The target is single-stranded DNA-binding protein from bacteria.

Target sequence: MASFVTDDFFLVSHMMDGLITGRLTGTPEHRSDRNRRPFMVARVRSEASDGTSIPVNVVAFDAQACEVLRNLIEGDAVALRGSFTPKVWIDRQEQPHPVLDVVAHQVMATPEFQDR

Starting binder sequence: MRIKITMDEKALSKRDQAKVRLLRKMVKDMDVDPKDFEDLKELLRNGLKGFGVNPKYVLIELVPAGQ

Computed backbone of the complex, before any changes:
């Protein structure tokens, strides 16, 4: 007997598990929520090959990702692997802008390879 | 499917090789749908440029998962 069991959860791992590369805009910030869960927030600019860019809002809870972010400053190159949520931000002139929200589970940066 | 990253070790400095190895480690267990590969490849090549690595010397392939 076939049943009509439907489980509508949309954690589609392939669409949620993504990679972004870019450069930091601003300095990552250490935060703590009311339940004392430490996390880092950061902003990243991701550039397409044609020079256009998309702002990326990053949050990281994993200790290793946070440790990497803590050592970075504006302009540092990063790669982020995690869960992606595309969004649209509307400015004061009512113009839409694409934005990407990322929960970063892994962060790569090269502070030991500083070329400044 | 999985991402396989190889590099021309003769053309890349040891410092740049290390950057490629870190990127390889980050993506080695990523489960990639073939329809997404070309976008992901471009993203990885742009990341290499951001790390100062000439992507001309880095080969990025889609391969079957090992198990």
């Amino acid at each position: 007997m076939a049943s009509f069991v439907t489980d509508d959860f949309f954690l589609v791992s392939h669409m949620m598990d993504g990679l972004i590369t870019g450069r930091l805009t601003g300095t990552p910030e250490h935060r703590s929520d009311r339940n004392r869960r430490p996390f880092m927030v950061a902003r990243v600019r991701s550039e397409a090959s044609d020079g256009t860019s998309i702002p990326v809002n990053v949050v990281a809870f994993d200790a290793q990702a946070c440790e990497v972010l803590r050592n970075l400053i504006e302009g540092d190159a990063v790669a982020l692997r995690g869960s992606f949520t595309p969004k649209v931000w509307i400015d004061r002139q009512e113009q839409p802008h694409p934005v990407l929200d990322v929960v970063a589970h892994q962060v790569m940066a090269t502070p030991e390879f500083q070329d400044r | 499917m999985r991402i396989k990253i190889t590099m021309d070790e003769k053309a890349l400095s040891k410092r740049d090789q290390a950057k490629v190895r870190l990127l390889r480690k980050m993506v080695k267990d990523m489960d990639v749908d073939p329809k997404d590969f070309e976008d992901l490849k471009e993203l990885l090549r742009n990341g290499l440029k951001g790390f100062g690595v000439n992507p001309k010397y880095v080969l990025i392939e889609l391969v079957p998962a090992g198990q």

All structures and binding changes described here are computational predictions, not experimental observations.

Trial 1 makes the swap M26S in the binder's first helix. The starting design, which is the first baseline, cannot be placed reliably on the target, so M26 has no assignable partners. The variant is predicted to bind worse. Its placement is also uncertain, leaving no contacts to explain the difference, and M26 stays.

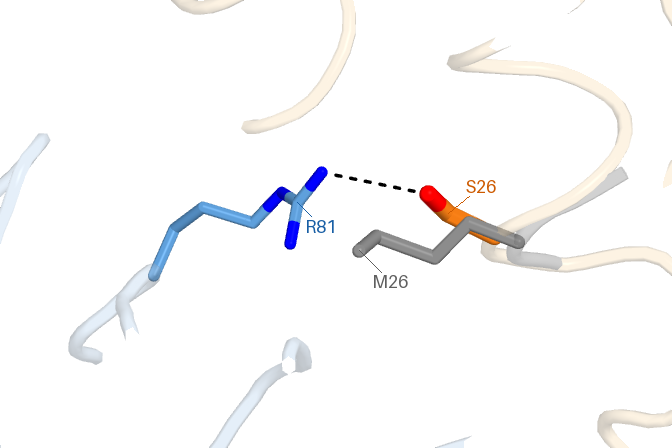
M26S near target R81, with the old binder laid onto the new pose, the old side chain in gray, the new one in orange and target residues in blue. In every panel, a dashed line is a polar contact in that particular model; the text goes by what most predictions agree on, which may be fewer bonds.

Trial 2 tries E42F in the binder's second helix, where the glutamate's partners are likewise unknown. This design is predicted to bind far better. It takes up a defined position, with F42 resting against target A48 and S49. A broad ring probably covers these small residues better than a charged carboxylate, which is costly to remove from water. E42F joins the baseline.

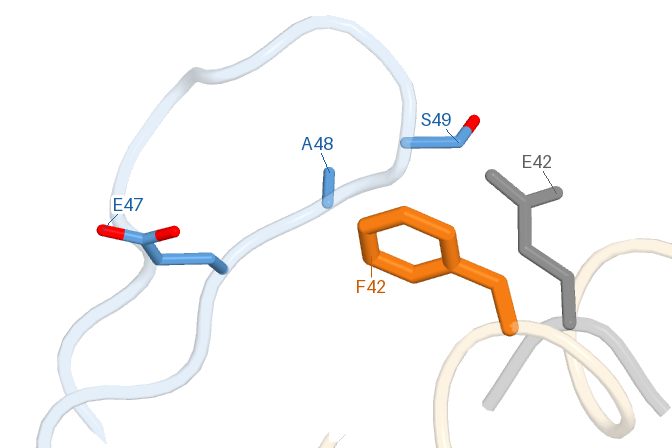
E42F beside target E47, A48 and S49.

Trial 3, L23V, alters a first-helix leucine that lies against target M108. The prediction is for much worse binding, and the binder no longer has a dependable position. Valine is shorter and branches close to the backbone, so it may both fall short of the methionine and support the helix less well. L23 is kept.

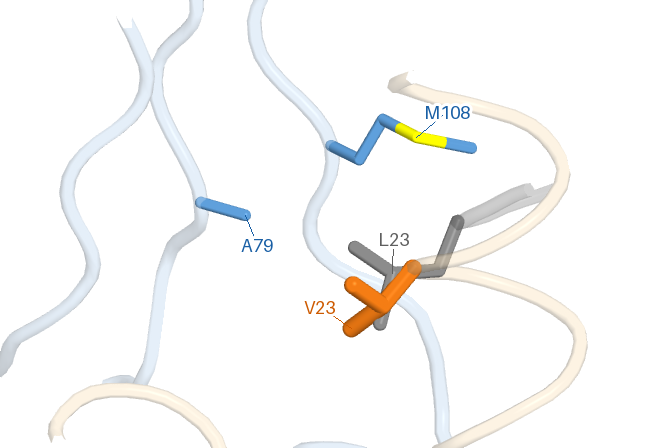
L23V with target A79 and M108.

Trial 4 makes the swap F42A where the binder's ring covers target A48 and S49. The alanine variant is predicted to bind far worse. A42 keeps no lasting contact with the target, which suggests that the benefit of E42F comes from adding the ring and not merely from removing a charge. F42 remains.

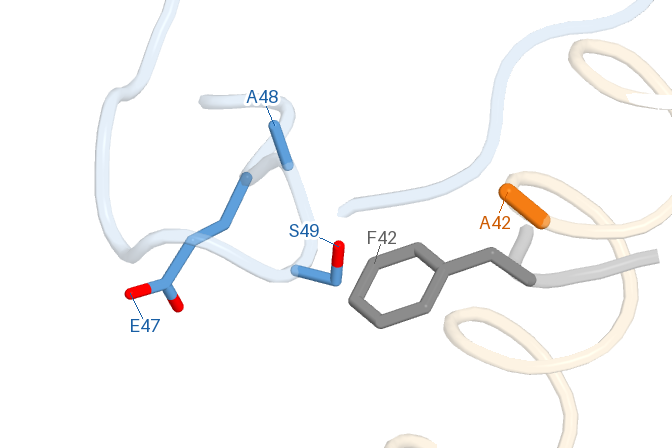
F42A facing target E47, A48 and S49.

Trial 5 tests F51I in the second helix, where the phenylalanine sits on target strand residues A77, V78, A79 and M108. Predicted binding is much worse, and the complex has no trustworthy arrangement. Isoleucine is also hydrophobic, so this patch seems to need the reach and flat face of a ring. The baseline keeps F51.

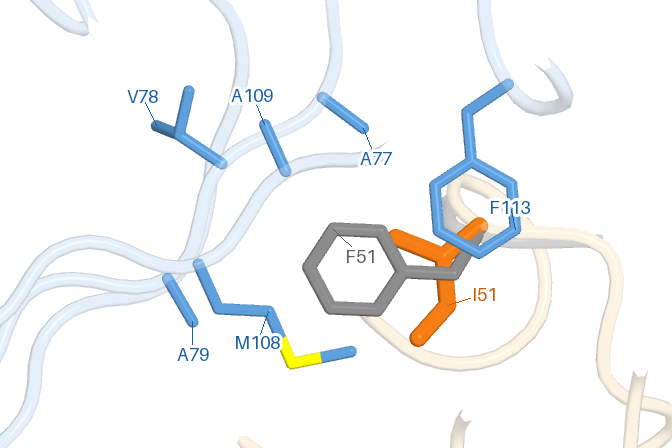
F51I, with the variant laid onto the baseline's pose near target A77, V78, A79 and M108.

Trial 6, L44W, changes a second-helix leucine in contact with target L19. With tryptophan, the design is predicted to bind far worse and cannot be positioned with confidence. The bulky indole may not fit a space that suits leucine, so extra hydrophobic surface is no help here. L44 stays.

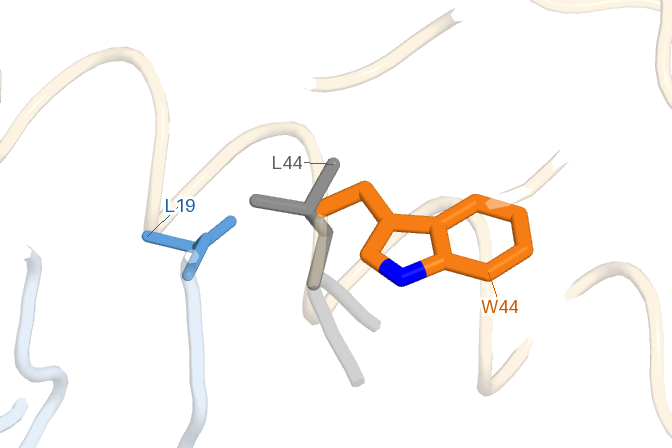
L44W next to target L19.

Trial 7 returns to the first helix with M26N. In the current baseline, M26 lies among target L19, A79, R81, Q106, V107 and M108 and makes a backbone hydrogen bond to R81. The swap is predicted to make binding far worse, and the binding geometry becomes uncertain. Asparagine, like serine earlier, is short and polar, and probably cannot fill a site suited to a long, flexible, nonpolar chain. M26 is retained.

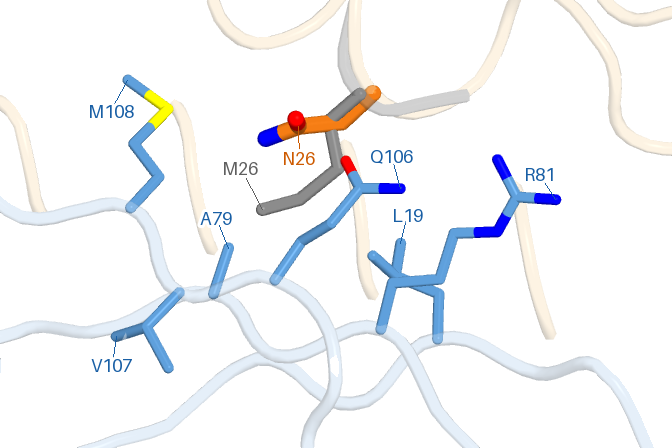
M26N, with the variant laid onto the baseline's pose among target L19, A79, R81, Q106, V107 and M108.

Trial 8 introduces D29T in the loop between the binder's helices, where the aspartate forms a salt bridge with target R81. This variant is predicted to bind worse. T29 hydrogen bonds to R81, and binder D39 gains a hydrogen bond to target S49, but these apparently do not make up for the lost charge pairing. D29 stays.

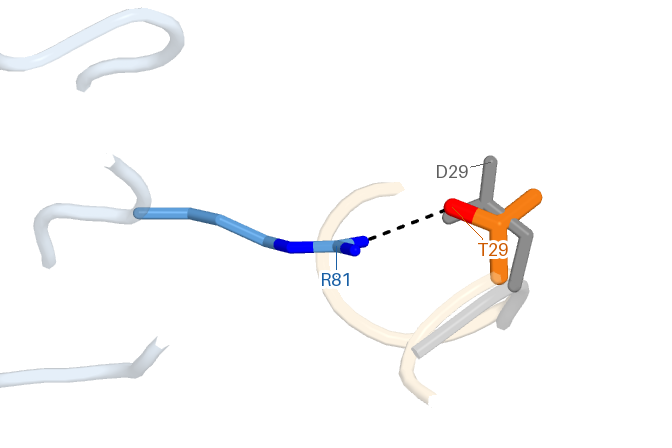
D29T beside target R81.

Trial 9, D39I, replaces a second-helix aspartate that only grazes target S49 in the baseline. The design is predicted to bind much worse and has no reliable placement. So light a contact does not explain so large a change, though a polar side chain may suit the neighborhood of the serine hydroxyl better. D39 is kept.

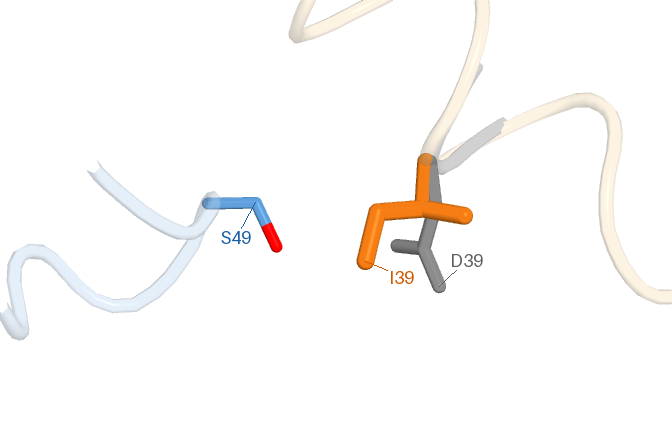
D39I, with the variant laid onto the baseline's pose near target S49.

Trial 10 makes the swap L43Q in the second helix. The leucine touches target L19 and has a backbone hydrogen bond to target T21. The glutamine variant is predicted to bind far better. Q43 keeps that bond, lies against target I20, and adds hydrogen bonds to the backbone of target T21 and E47 and to the side chains of T21 and S46. Elsewhere, binder F42 reaches target E47 and binder G47 gains a backbone hydrogen bond to T21, while binder K19 leaves target F113.

A plausible reading is that the helix now sits better along the target strand carrying I20 and T21. The amide's hydrogen bonds may contribute, though their presence alone does not show that they are required. The baseline becomes E42F/L43Q.

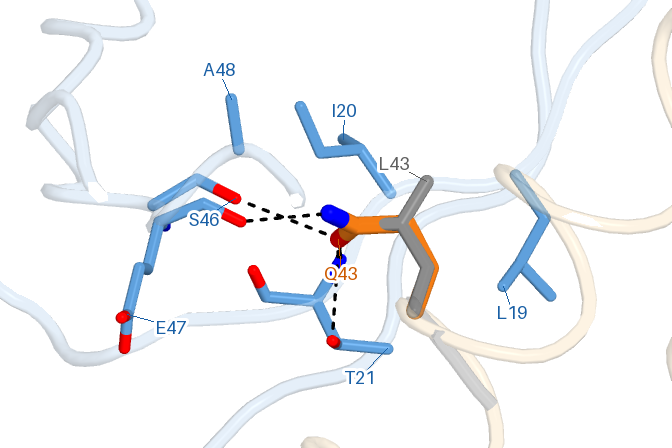
L43Q among target L19, I20, T21, S46, E47 and A48.

Trial 11 tries L40Y at another second-helix leucine resting on target L19. Predicted binding is about the same. Y40 holds on to L19 and extends to target G18, so there seems to be room for a ring but little reward for it. The baseline keeps L40.

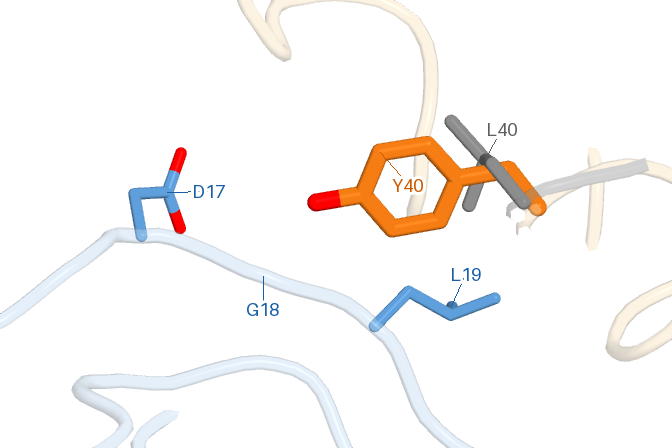
L40Y with target D17, G18 and L19.

Trial 12, N46Q, lengthens a second-helix side chain that brushes target T21 and E47. The variant is predicted to bind about as well as the baseline. Q46 meets the same residues just as lightly, while binder F42 loses its contact with target E47. Either amide appears peripheral to the interface, and N46 stays.

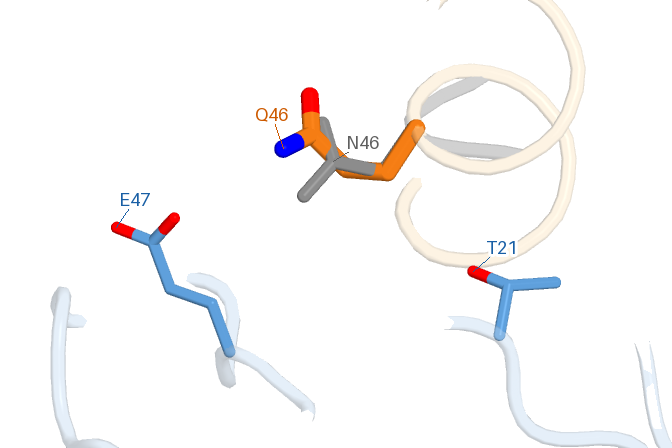
N46Q near target T21 and E47.

Trial 13 tests Q17K in the first helix, at a glutamine with no persistent partner on the target. There is essentially no change in predicted binding. The lysine finds no partner either, presumably because its charge is too far from the target to matter. The swap is not carried forward.

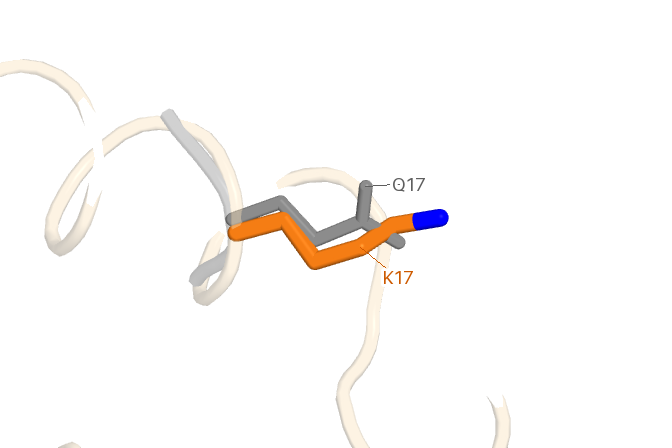
Q17K on the binder, with no target residue close enough to be drawn.

Trial 14, Q43Y, replaces the binder glutamine that touches target I20 and hydrogen bonds to T21, S46 and E47. The two designs are predicted to bind similarly. Y43 keeps the I20 contact and the backbone bond to T21 and reaches target M1, but the amide's hydrogen bonds are gone. Binder M30 gains target D17, while binder M26 loses target L19 and binder F42 loses target E47. Ring packing may compensate for the missing polar bonds. Q43 stays.

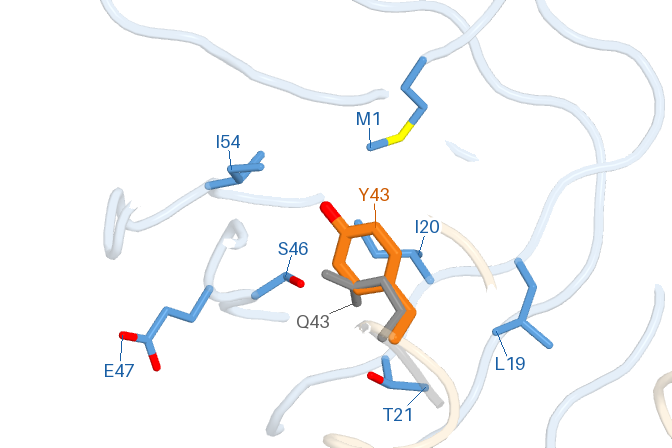
Q43Y surrounded by target M1, I20, T21, S46 and E47.

Trial 15 makes the swap M30D in the binder's loop, where methionine lies over target G18, L19 and R81. Binding is predicted to be far worse. D30 forms a salt bridge with R81, but binder D29 loses its own, and binder G47 loses its backbone bond to target T21. The swap seems merely to move an existing charge pair while giving up nonpolar coverage. M30 is retained.

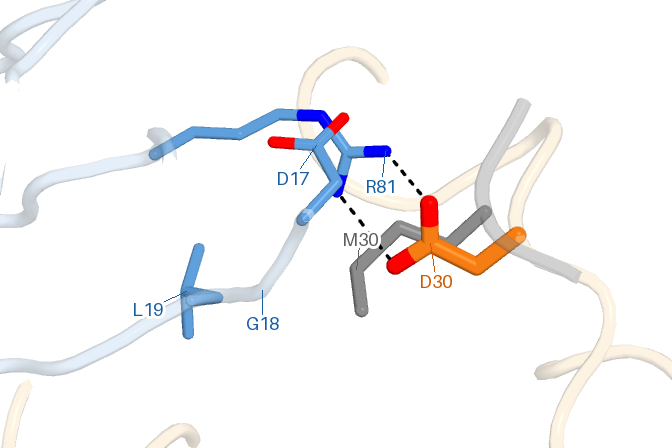
M30D with target D17, G18, L19 and R81.

Trial 16, F51L, changes the binder ring that now spans target A77, V78, A79, M108, A109 and T110. The leucine variant is predicted to bind much worse. L51 reaches only M108. Together with the isoleucine result, this suggests that a smaller aliphatic side chain cannot cover so wide a patch. F51 remains.

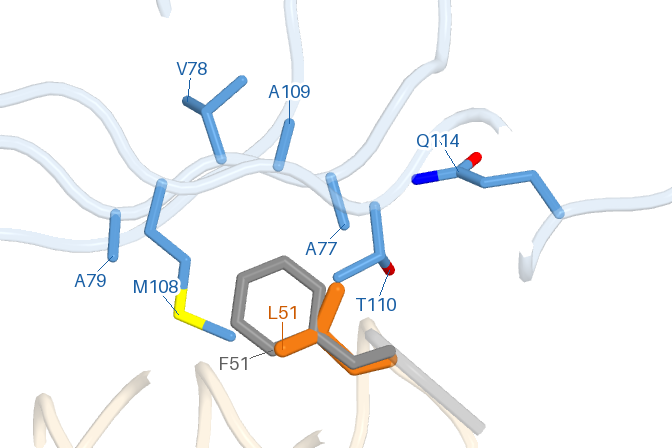
F51L against target A77, V78, A79, M108, A109 and T110.

Trial 17 tries Q43F, again at the glutamine that meets target I20, T21, S46 and E47. Predicted binding hardly moves. F43 retains the I20 contact and the backbone bond to T21, and the contacts of binder M26, M30 and F42 shift as they do with tyrosine. Side-chain hydrogen bonds therefore look dispensable here. Glutamine, tyrosine and phenylalanine all reach target I20 whereas leucine rests on L19, which may be the distinction that matters. Q43 is kept.

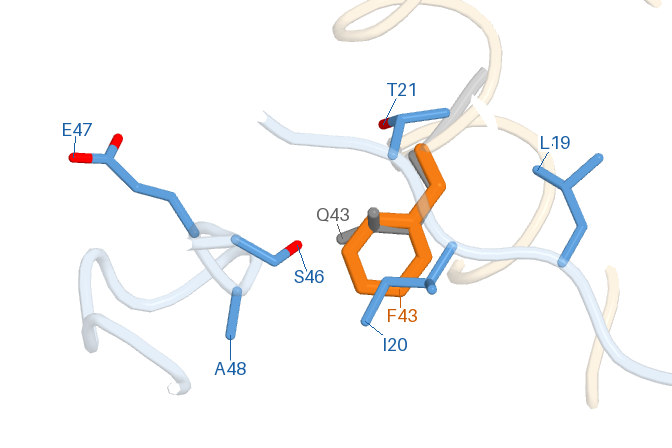
Q43F among target L19, I20, T21, S46, E47 and A48.

Trial 18, R15E, reverses the charge of a first-helix residue that has no stable contact with the target. The design is predicted to bind about equally well. E15 also stays unengaged, so charge at this position probably has little bearing on the interface. R15 stays.

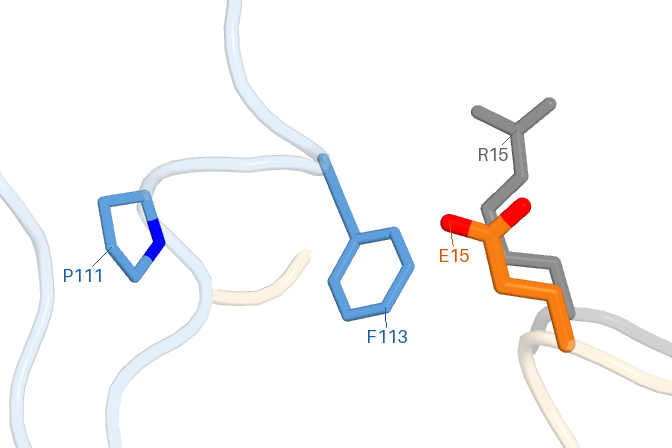
R15E with target P111 and F113.

Trial 19 makes the swap F42Y, adding a hydroxyl to the binder ring that covers target E47, A48 and S49. The prediction is for roughly unchanged binding. Y42 keeps those contacts and adds a hydrogen bond to E47. The ring likely does most of the work, with the new bond offering little over bonding to water. F42 is retained.

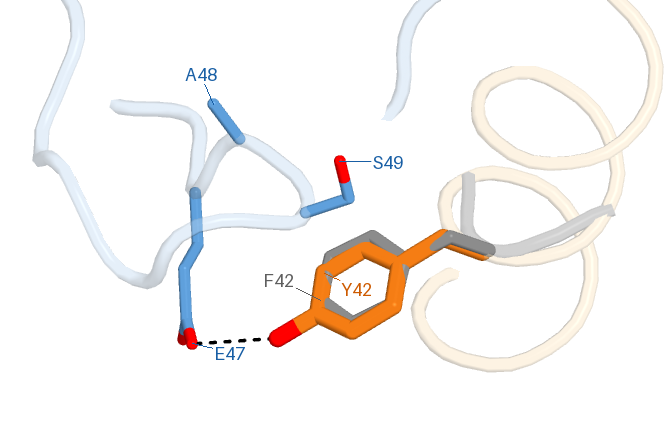
F42Y beside target E47, A48 and S49.

The best design overall is E42F/L43Q, which has a confidently modelled interface and is predicted to bind far better than the start.

Its sequence: MRIKITMDEKALSKRDQAKVRLLRKMVKDMDVDPKDFEDLKFQLRNGLKGFGVNPKYVLIELVPAGQ

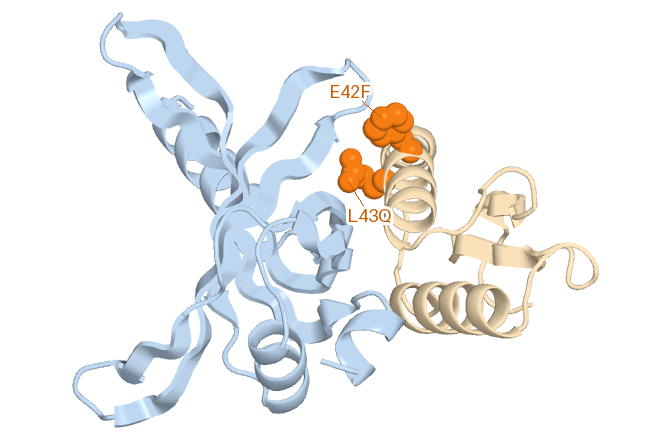
The whole final complex, with the target in pale blue, the binder in pale orange and the side chains changed by E42F/L43Q as orange spheres.

The predictions favor a binder that covers the target's nonpolar strand surface around L19, A79 and M108 with side chains of the right shape. On the binder, that means a long, flexible methionine at 26, a broad phenylalanine at 51, leucines at 23 and 44, and methionine at 30, with further contacts from L22, V27 and L40. Binder position 42 does best with an aromatic ring, phenylalanine or tyrosine, over target E47, A48 and S49. Position 43 favors a side chain that reaches target I20 while the backbone bond to T21 holds, and glutamine, tyrosine and phenylalanine serve about equally. Aspartate is favored at binder 29, pairing with target R81, and at 39, which hydrogen bonds to target S49 in the final model.

The predictions argue against short polar residues at binder 26 and 30, smaller aliphatic ones at 23 and 51, threonine at 29, isoleucine at 39, alanine or glutamate at 42, leucine at 43 and tryptophan at 44. The swaps tried at binder 15, 17, 40 and 46 are tolerated but bring no predicted gain.